Binder design against DNA polymerase III subunit beta from Sphingomonadales

Target sequence: MDTQTVISRLRKNKRQLRAAGLREISLFGSTATGKQSDTSDVDLAVRLDDVANLDLFRFAALTEKVRHLLGTPVDIVVEPARNPRIQEQINRDRLRVF

Starting binder: MSKAFKLLDKLVKAAEEGGKSPEELADIFEEYAKKNGYDSVFDFGDKRFDIYMNFLDRQFDDVPEETKNEVKAAFKLAKKRRKQQ

Predicted structure:
């Protein structure tokens, strides 16, 4: 999926996504660097609103909603990433959506 | 660690320690669900199961595949138990 299309769809839904507990969303990986193929997943790095206090089940529901909004496979990493190599990749590639 | 992944972290740690059967790991998962206000029949369809597997692969990518496979087996068993109930 084209990078600007992903950004546009996420920004159009910013209010709903923030109300659900997504404080910040960034692209990283191939979609952020413009090297995506037709089969590439969209990689998102997110920061969760601490007040939302999402558990596994509610975060899975939110992930399903994001996948539906984009209409394409999505991988979400919650920052700070557990693996420092992944966090470094996020920091290098980051294209902040909101 | 975000609350969103506390259950997965607990399961990964239990698998790393060893000595627990897939049944015991599935029990940890189910007890966590009950403690957080979910009954044993919460949504565990194929799409949701795939999301849980993706979380394990992406958020816990630094964990050895063998350990992740033990956790995945526990999720598969929990899913199977619900189908039989």

All structures and outcomes here come from computed predictions of the interface, not from measurements.

1. Problem: Binder Arg48 lies against target Ala60 and Ala61 and forms a salt bridge with Glu64, while binder Phe60 rests on target Arg82. What do the swaps p.Arg48Tyr and p.Phe60Gln do? Solution: The candidate ranks far worse, so the starting design remains the parent sequence, the best so far. No reliable binding mode emerges, and either swap could be responsible.

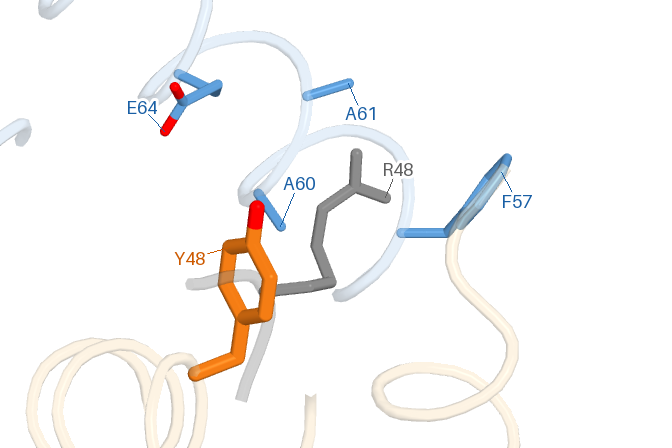
The swap p.Arg48Tyr near target Ala60, Ala61 and Glu64, with the old side chain gray, the new one orange and target residues blue. Only one of the repeated predictions is pictured each time, with dashes for its possible hydrogen bonds; a bond that most other predictions lack is treated as absent in the text.

2. Problem: Binder Tyr38 hydrogen-bonds to target Asp55 and Arg58, binder Phe55 covers target Leu56, Phe59, Ala60 and Thr63, and binder Asp61 hydrogen-bonds to target Asn83. How do p.Tyr38Phe, p.Phe55Tyr and p.Asp61Asn fare? Solution: Predicted binding is much weaker, and the placement is uncertain. Conservative swaps may still matter: these remove a hydrogen-bonding hydroxyl, add one at a largely nonpolar patch and erase a charge.

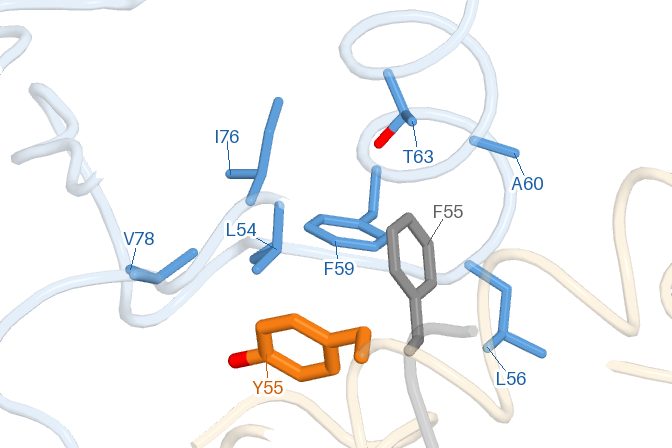
The swap p.Phe55Tyr beside target Leu56, Phe59, Ala60 and Thr63.

3. Problem: Binder Leu7 grazes target Leu56 and Phe57, and binder Tyr52 contacts those residues and Ala60. What follows from p.Leu7Arg with p.Tyr52Leu? Solution: The pair is predicted to impair binding greatly. Binder Arg7 finds no stable partner, Leu52 misses target Phe57, and binder Ala4 loses its backbone hydrogen bonds. Poorer coverage of the target's hydrophobic surface is a plausible cause.

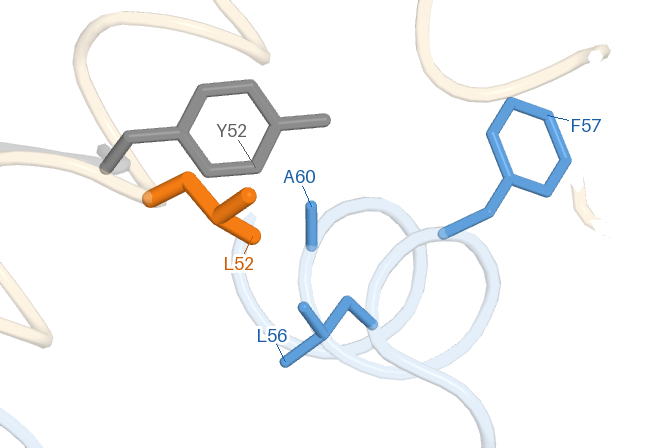
The swap p.Tyr52Leu beside target Leu56, Phe57 and Ala60.

4. Problem: Binder Phe5 sits against target Phe59 and Val78, binder Asn36 brushes target Asp55, and binder Asp61 meets target Asn83 and Ile86. What happens with p.Phe5Gly, p.Asn36Thr and p.Asp61Glu? Solution: Predicted affinity decreases sharply, with no dependable docking. Glycine removes an aromatic contact and tends to loosen helices, though the other swaps may contribute.

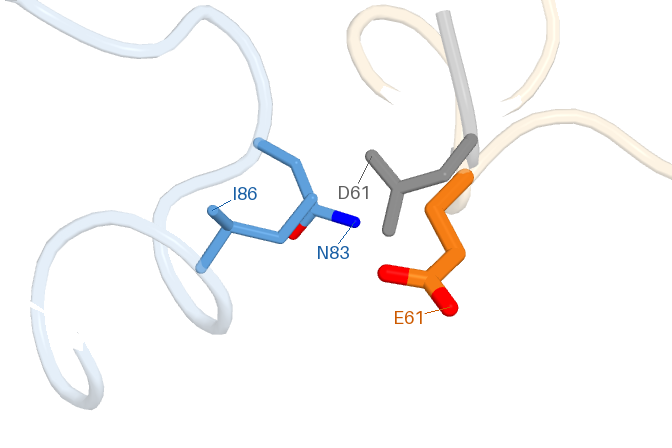
The swap p.Asp61Glu near target Asn83 and Ile86.

5. Problem: Binder Ala4 touches target Phe59 and makes backbone hydrogen bonds to Leu54 and Leu56, while binder Lys47 only skims target Glu64. What comes of p.Ala4Gln and p.Lys47Ala? Solution: Predicted binding is stronger, and this candidate becomes the parent sequence. Binder Gln4 packs against target Leu54 and Phe59, keeping the backbone bond to Leu56 but not Leu54. Binder Ala47 stays peripheral, and Leu7 settles onto target Phe57. The longer glutamine may fill space better, but its contribution is not isolated.

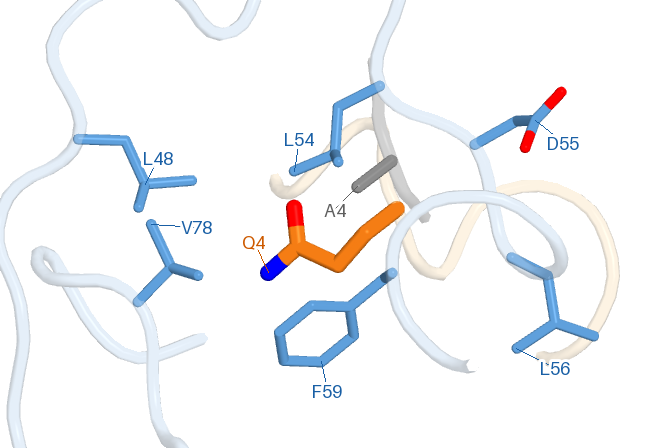
The swap p.Ala4Gln among target Leu54, Leu56 and Phe59.

6. Problem: Binder Phe5 now contacts target Leu56, Phe59 and Arg82, and binder Arg48 still pairs with target Glu64. How do p.Phe5Asp and p.Arg48Gln compare? Solution: They rank far worse and yield no trustworthy complex. A carboxylate probably suits the hydrophobic surroundings poorly, and glutamine cannot form the salt bridge.

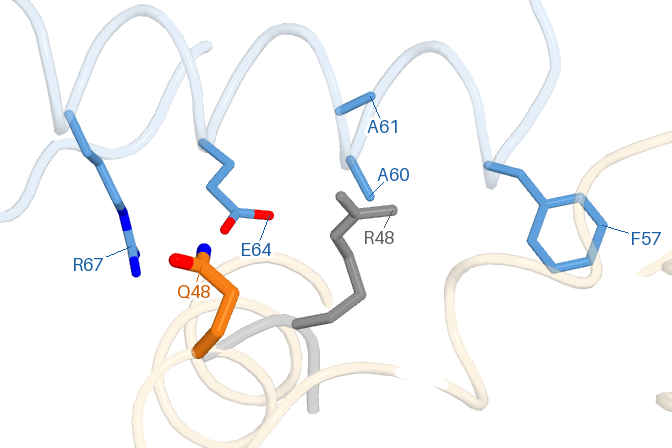
The swap p.Arg48Gln, overlaid on the parent pose, near target Ala60, Ala61 and Glu64.

7. Problem: Binder Ser2 lightly touches target Pro80, Ala81 and Arg82, binder Tyr32 leans on target Phe57, and binder Phe60 on target Arg82. What is the effect of p.Ser2Gln, p.Tyr32Met and p.Phe60Glu? Solution: Predicted affinity decreases steeply, leaving the pose unresolved. Lost aromatic packing may outweigh any attraction between the glutamate and target Arg82.

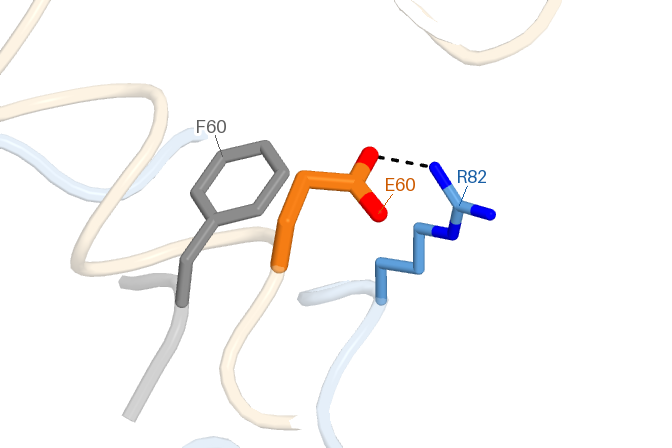
The swap p.Phe60Glu beside target Arg82.

8. Problem: Binder Tyr32 and Ala33 flank target Phe57, and binder Arg58 forms salt bridges with target Asp43 and Asp75. What do p.Tyr32Leu, p.Ala33Val and p.Arg58Met do? Solution: Together they are predicted to impair binding severely. Binder Val33 still reaches target Phe57, but Leu32 has no lasting contact. Binder Met58 lies against target Asp75 and Val77, where nonpolar packing probably cannot replace charge pairing.

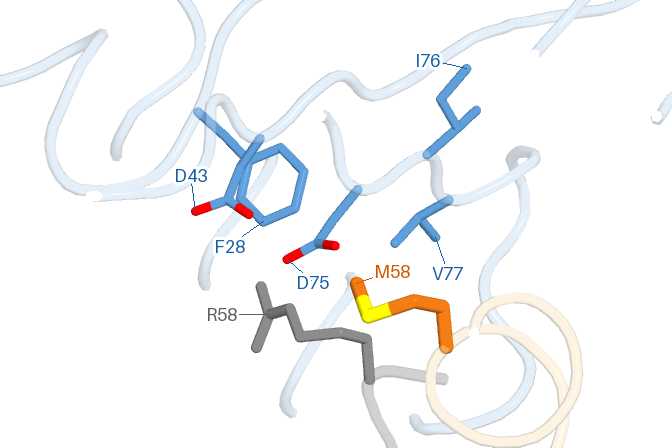
The swap p.Arg58Met near target Asp43, Asp75 and Val77.

9. Problem: Binder Glu31 has no consistent target partner, binder Arg48 spans target Ala60, Ala61 and Glu64, and binder Phe55 covers target Leu56, Phe59 and Ala60. How do p.Glu31Asp, p.Arg48Tyr and p.Phe55His fare? Solution: The candidate ranks better and becomes the parent sequence. Binder Asp31 stays clear of the target, Tyr48 lies across target Ala60, Ala61 and Glu64, and binder His55 packs only against target Phe59. Binder Gln4 shifts its backbone bond from target Leu56 to Leu54. The tyrosine ring may suit the small alanines, although the contacts do not clearly explain the gain. Since candidate 1 also carries Tyr48, its result probably reflects p.Phe60Gln or the different background.

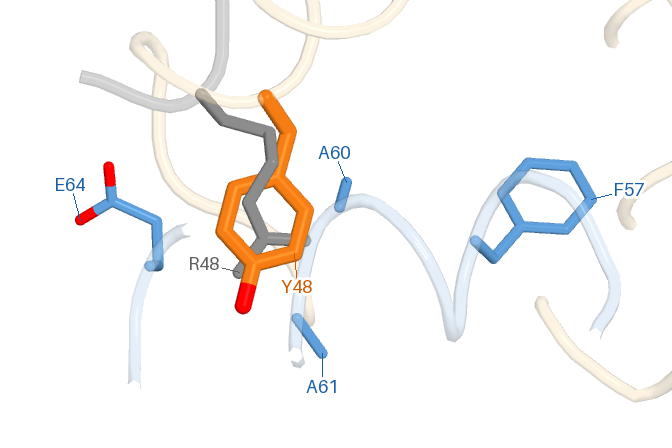
The swap p.Arg48Tyr beside target Ala60, Ala61 and Glu64.

10. Problem: Binder Gln4 packs against and backbone-bonds to target Leu54, while binder Asp61 touches target Asn83 and now pairs with Arg85. What follows from p.Gln4Met and p.Asp61His? Solution: Predicted binding is far weaker, without a credible arrangement. Histidine gives up the negative charge facing target Arg85, but methionine may share responsibility.

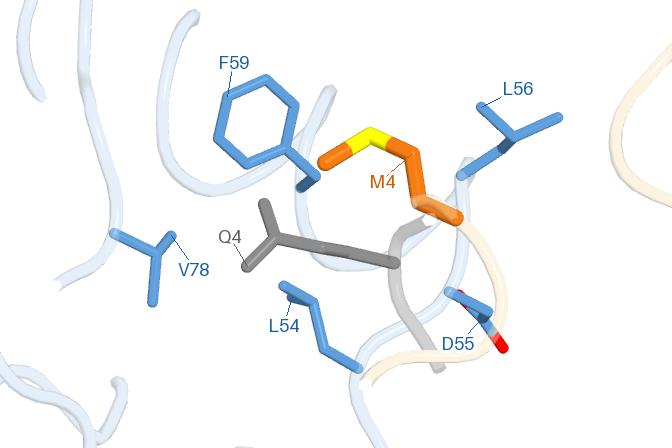
The swap p.Gln4Met near target Leu54, Leu56 and Phe59.

11. Problem: Binder Leu7, Phe44 and Tyr52 all contact target Phe57, with the tyrosine also reaching Leu56 and Ala60. What happens with p.Leu7Pro, p.Phe44His and p.Tyr52Lys? Solution: The candidate ranks far worse and cannot be placed with confidence. Proline may disrupt the first helix, while the other swaps make the pocket for target Phe57 more polar.

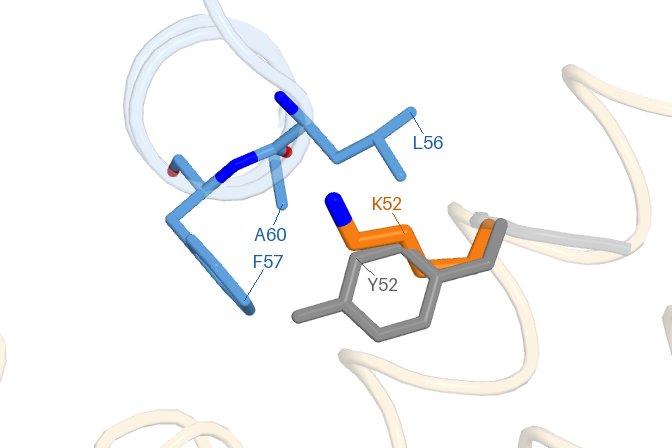
The swap p.Tyr52Lys beside target Leu56, Phe57 and Ala60.

12. Problem: Binder Lys3 lies along target Leu54 and Asp55, binder Phe60 against target Arg82, and binder Asp61 pairs with target Arg85. What comes of p.Lys3Ala, p.Phe60Tyr and p.Asp61Gly? Solution: Predicted affinity decreases. Binder Tyr60 preserves the packing on target Arg82, but binder Ala3 and Gly61 make only glancing contacts. The shortened side chains and missing salt bridge are the likelier causes.

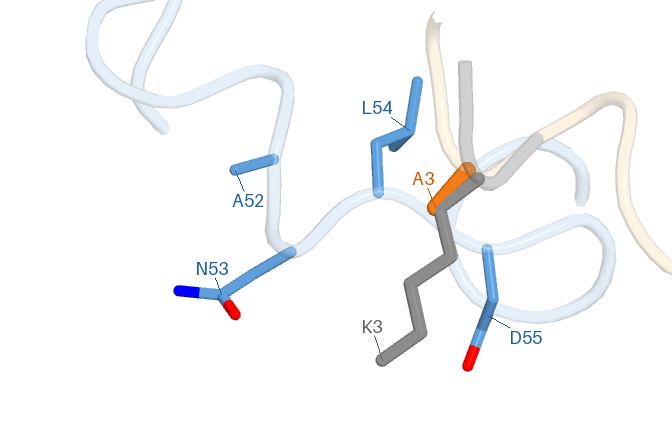
The swap p.Lys3Ala near target Asn53, Leu54 and Asp55.

13. Problem: Binder Tyr38 hydrogen-bonds to target Asp55 and Arg58, binder Arg58 pairs with target Asp43 and Asp75, and binder Gln59 hydrogen-bonds to the backbone of target Arg82 and Asn83. How do p.Tyr38Asn, p.Arg58Asn and p.Gln59Trp compare? Solution: The trio is predicted to impair binding greatly, and no clear pose results. The asparagines may be too short for the original partners, and tryptophan lacks glutamine's amide.

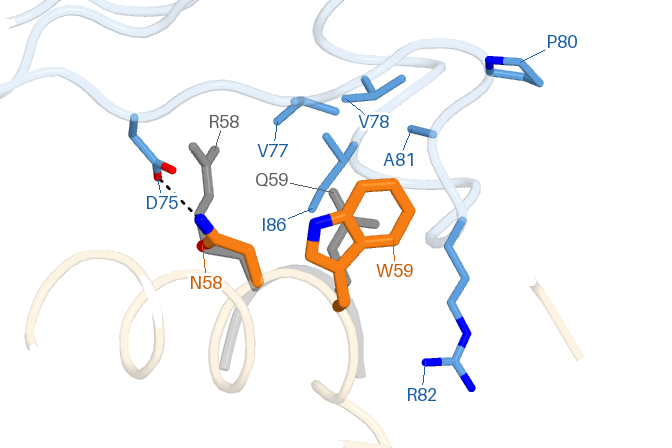
The swaps p.Gln59Trp and p.Arg58Asn near target Asp75, Val78 and Arg82.

14. Problem: Binder Phe44 rests against target Phe57, and binder Asn54 hydrogen-bonds to target Asp75. What do p.Phe44Leu and p.Asn54His do? Solution: Predicted binding is much weaker, with the docking in doubt. Leucine gives up ring-to-ring contact, and histidine may not reproduce the hydrogen-bond geometry.

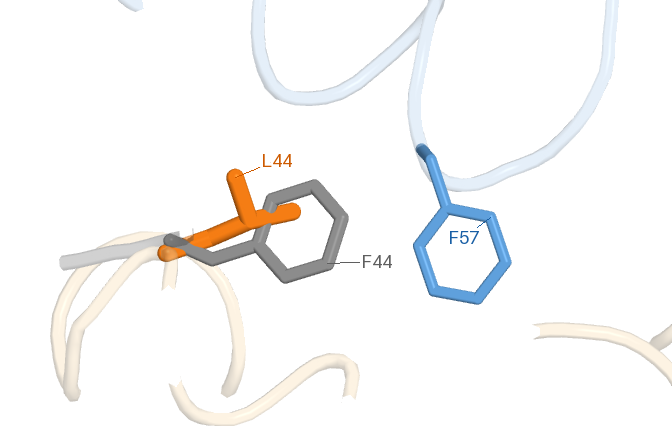
The swap p.Phe44Leu beside target Phe57.

15. Problem: Binder Asn54 donates a hydrogen bond to target Asp75, and binder Phe60 lies on target Arg82. What is the effect of p.Asn54Met and p.Phe60Asp? Solution: Predicted affinity decreases markedly, and no convincing complex forms. Methionine cannot donate that bond, and an acid again appears a poor substitute for the ring at binder position 60.

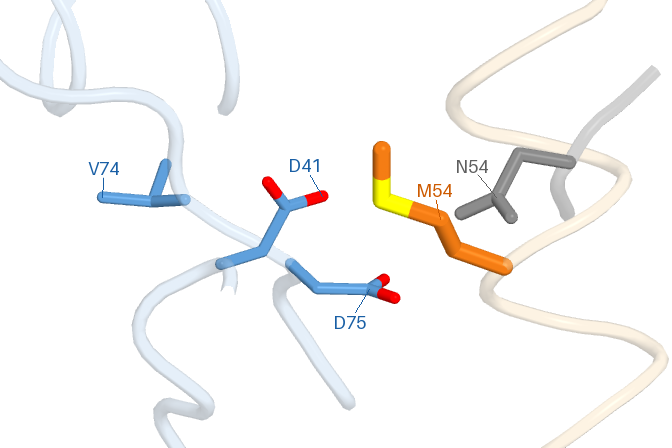
The swap p.Asn54Met, overlaid on the parent pose, near target Asp41, Val74 and Asp75.

16. Problem: Binder Tyr32 contacts target Phe57, binder Arg58 pairs with target Asp43 and Asp75, and binder Asp61 with target Arg85. How do p.Tyr32His, p.Arg58Ile and p.Asp61Glu fare? Solution: They rank far worse and leave the binding mode undetermined. Isoleucine offers the target aspartates no countercharge, a likely cost, though the swaps cannot be separated.

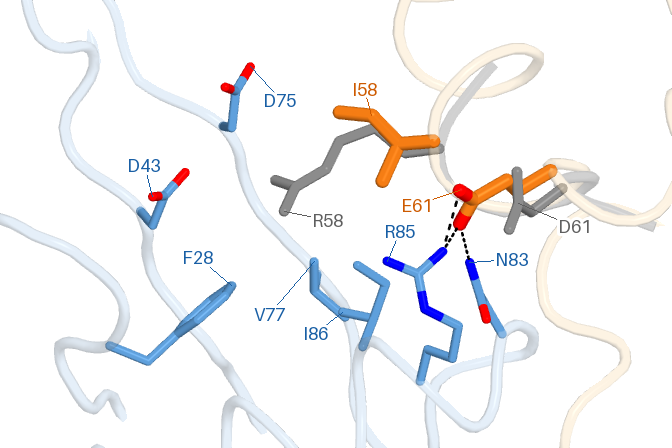
The swaps p.Arg58Ile and p.Asp61Glu near target Asp43, Asp75, Asn83 and Arg85.

The best design overall is candidate 9, which carries p.Ala4Gln, p.Glu31Asp, p.Lys47Ala, p.Arg48Tyr and p.Phe55His. It ranks better than the start and has a confidently predicted interface.

Final binder: MSKQFKLLDKLVKAAEEGGKSPEELADIFEDYAKKNGYDSVFDFGDAYFDIYMNHLDRQFDDVPEETKNEVKAAFKLAKKRRKQQ

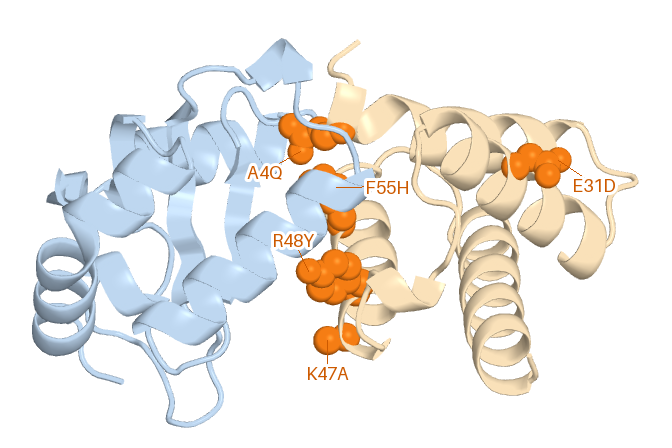
The final complex, with the target pale blue, the binder pale orange and side chains that differ from the start as orange spheres.

Every candidate combines swaps, so lessons about single positions are inferences. The predictions favor a hydrophobic, largely aromatic enclosure for target Leu56 and Phe57, built from binder Leu7, Leu8, Phe29, Tyr32, Ala33, Tyr38, Phe44 and Tyr52. Nearby, they favor binder Gln4 against target Leu54, and accommodate binder Tyr48, Ile51 and His55 along the target helix from Phe59 to Glu64.

The polar contacts call for matched partners: binder Arg58 for target Asp43 and Asp75, binder Asn54 for target Asp75, and the binder Tyr38 hydroxyl for target Asp55 and Arg58. Around target Arg82, Asn83 and Arg85, the predictions favor rings at binder positions 5 and 60, glutamine at 59 and aspartates at 61 and 62. They disfavor stripping rings from positions 5, 32, 44, 52 or 60, neutralizing binder Arg58, replacing binder Asp61, and putting charge or proline into the hydrophobic enclosure.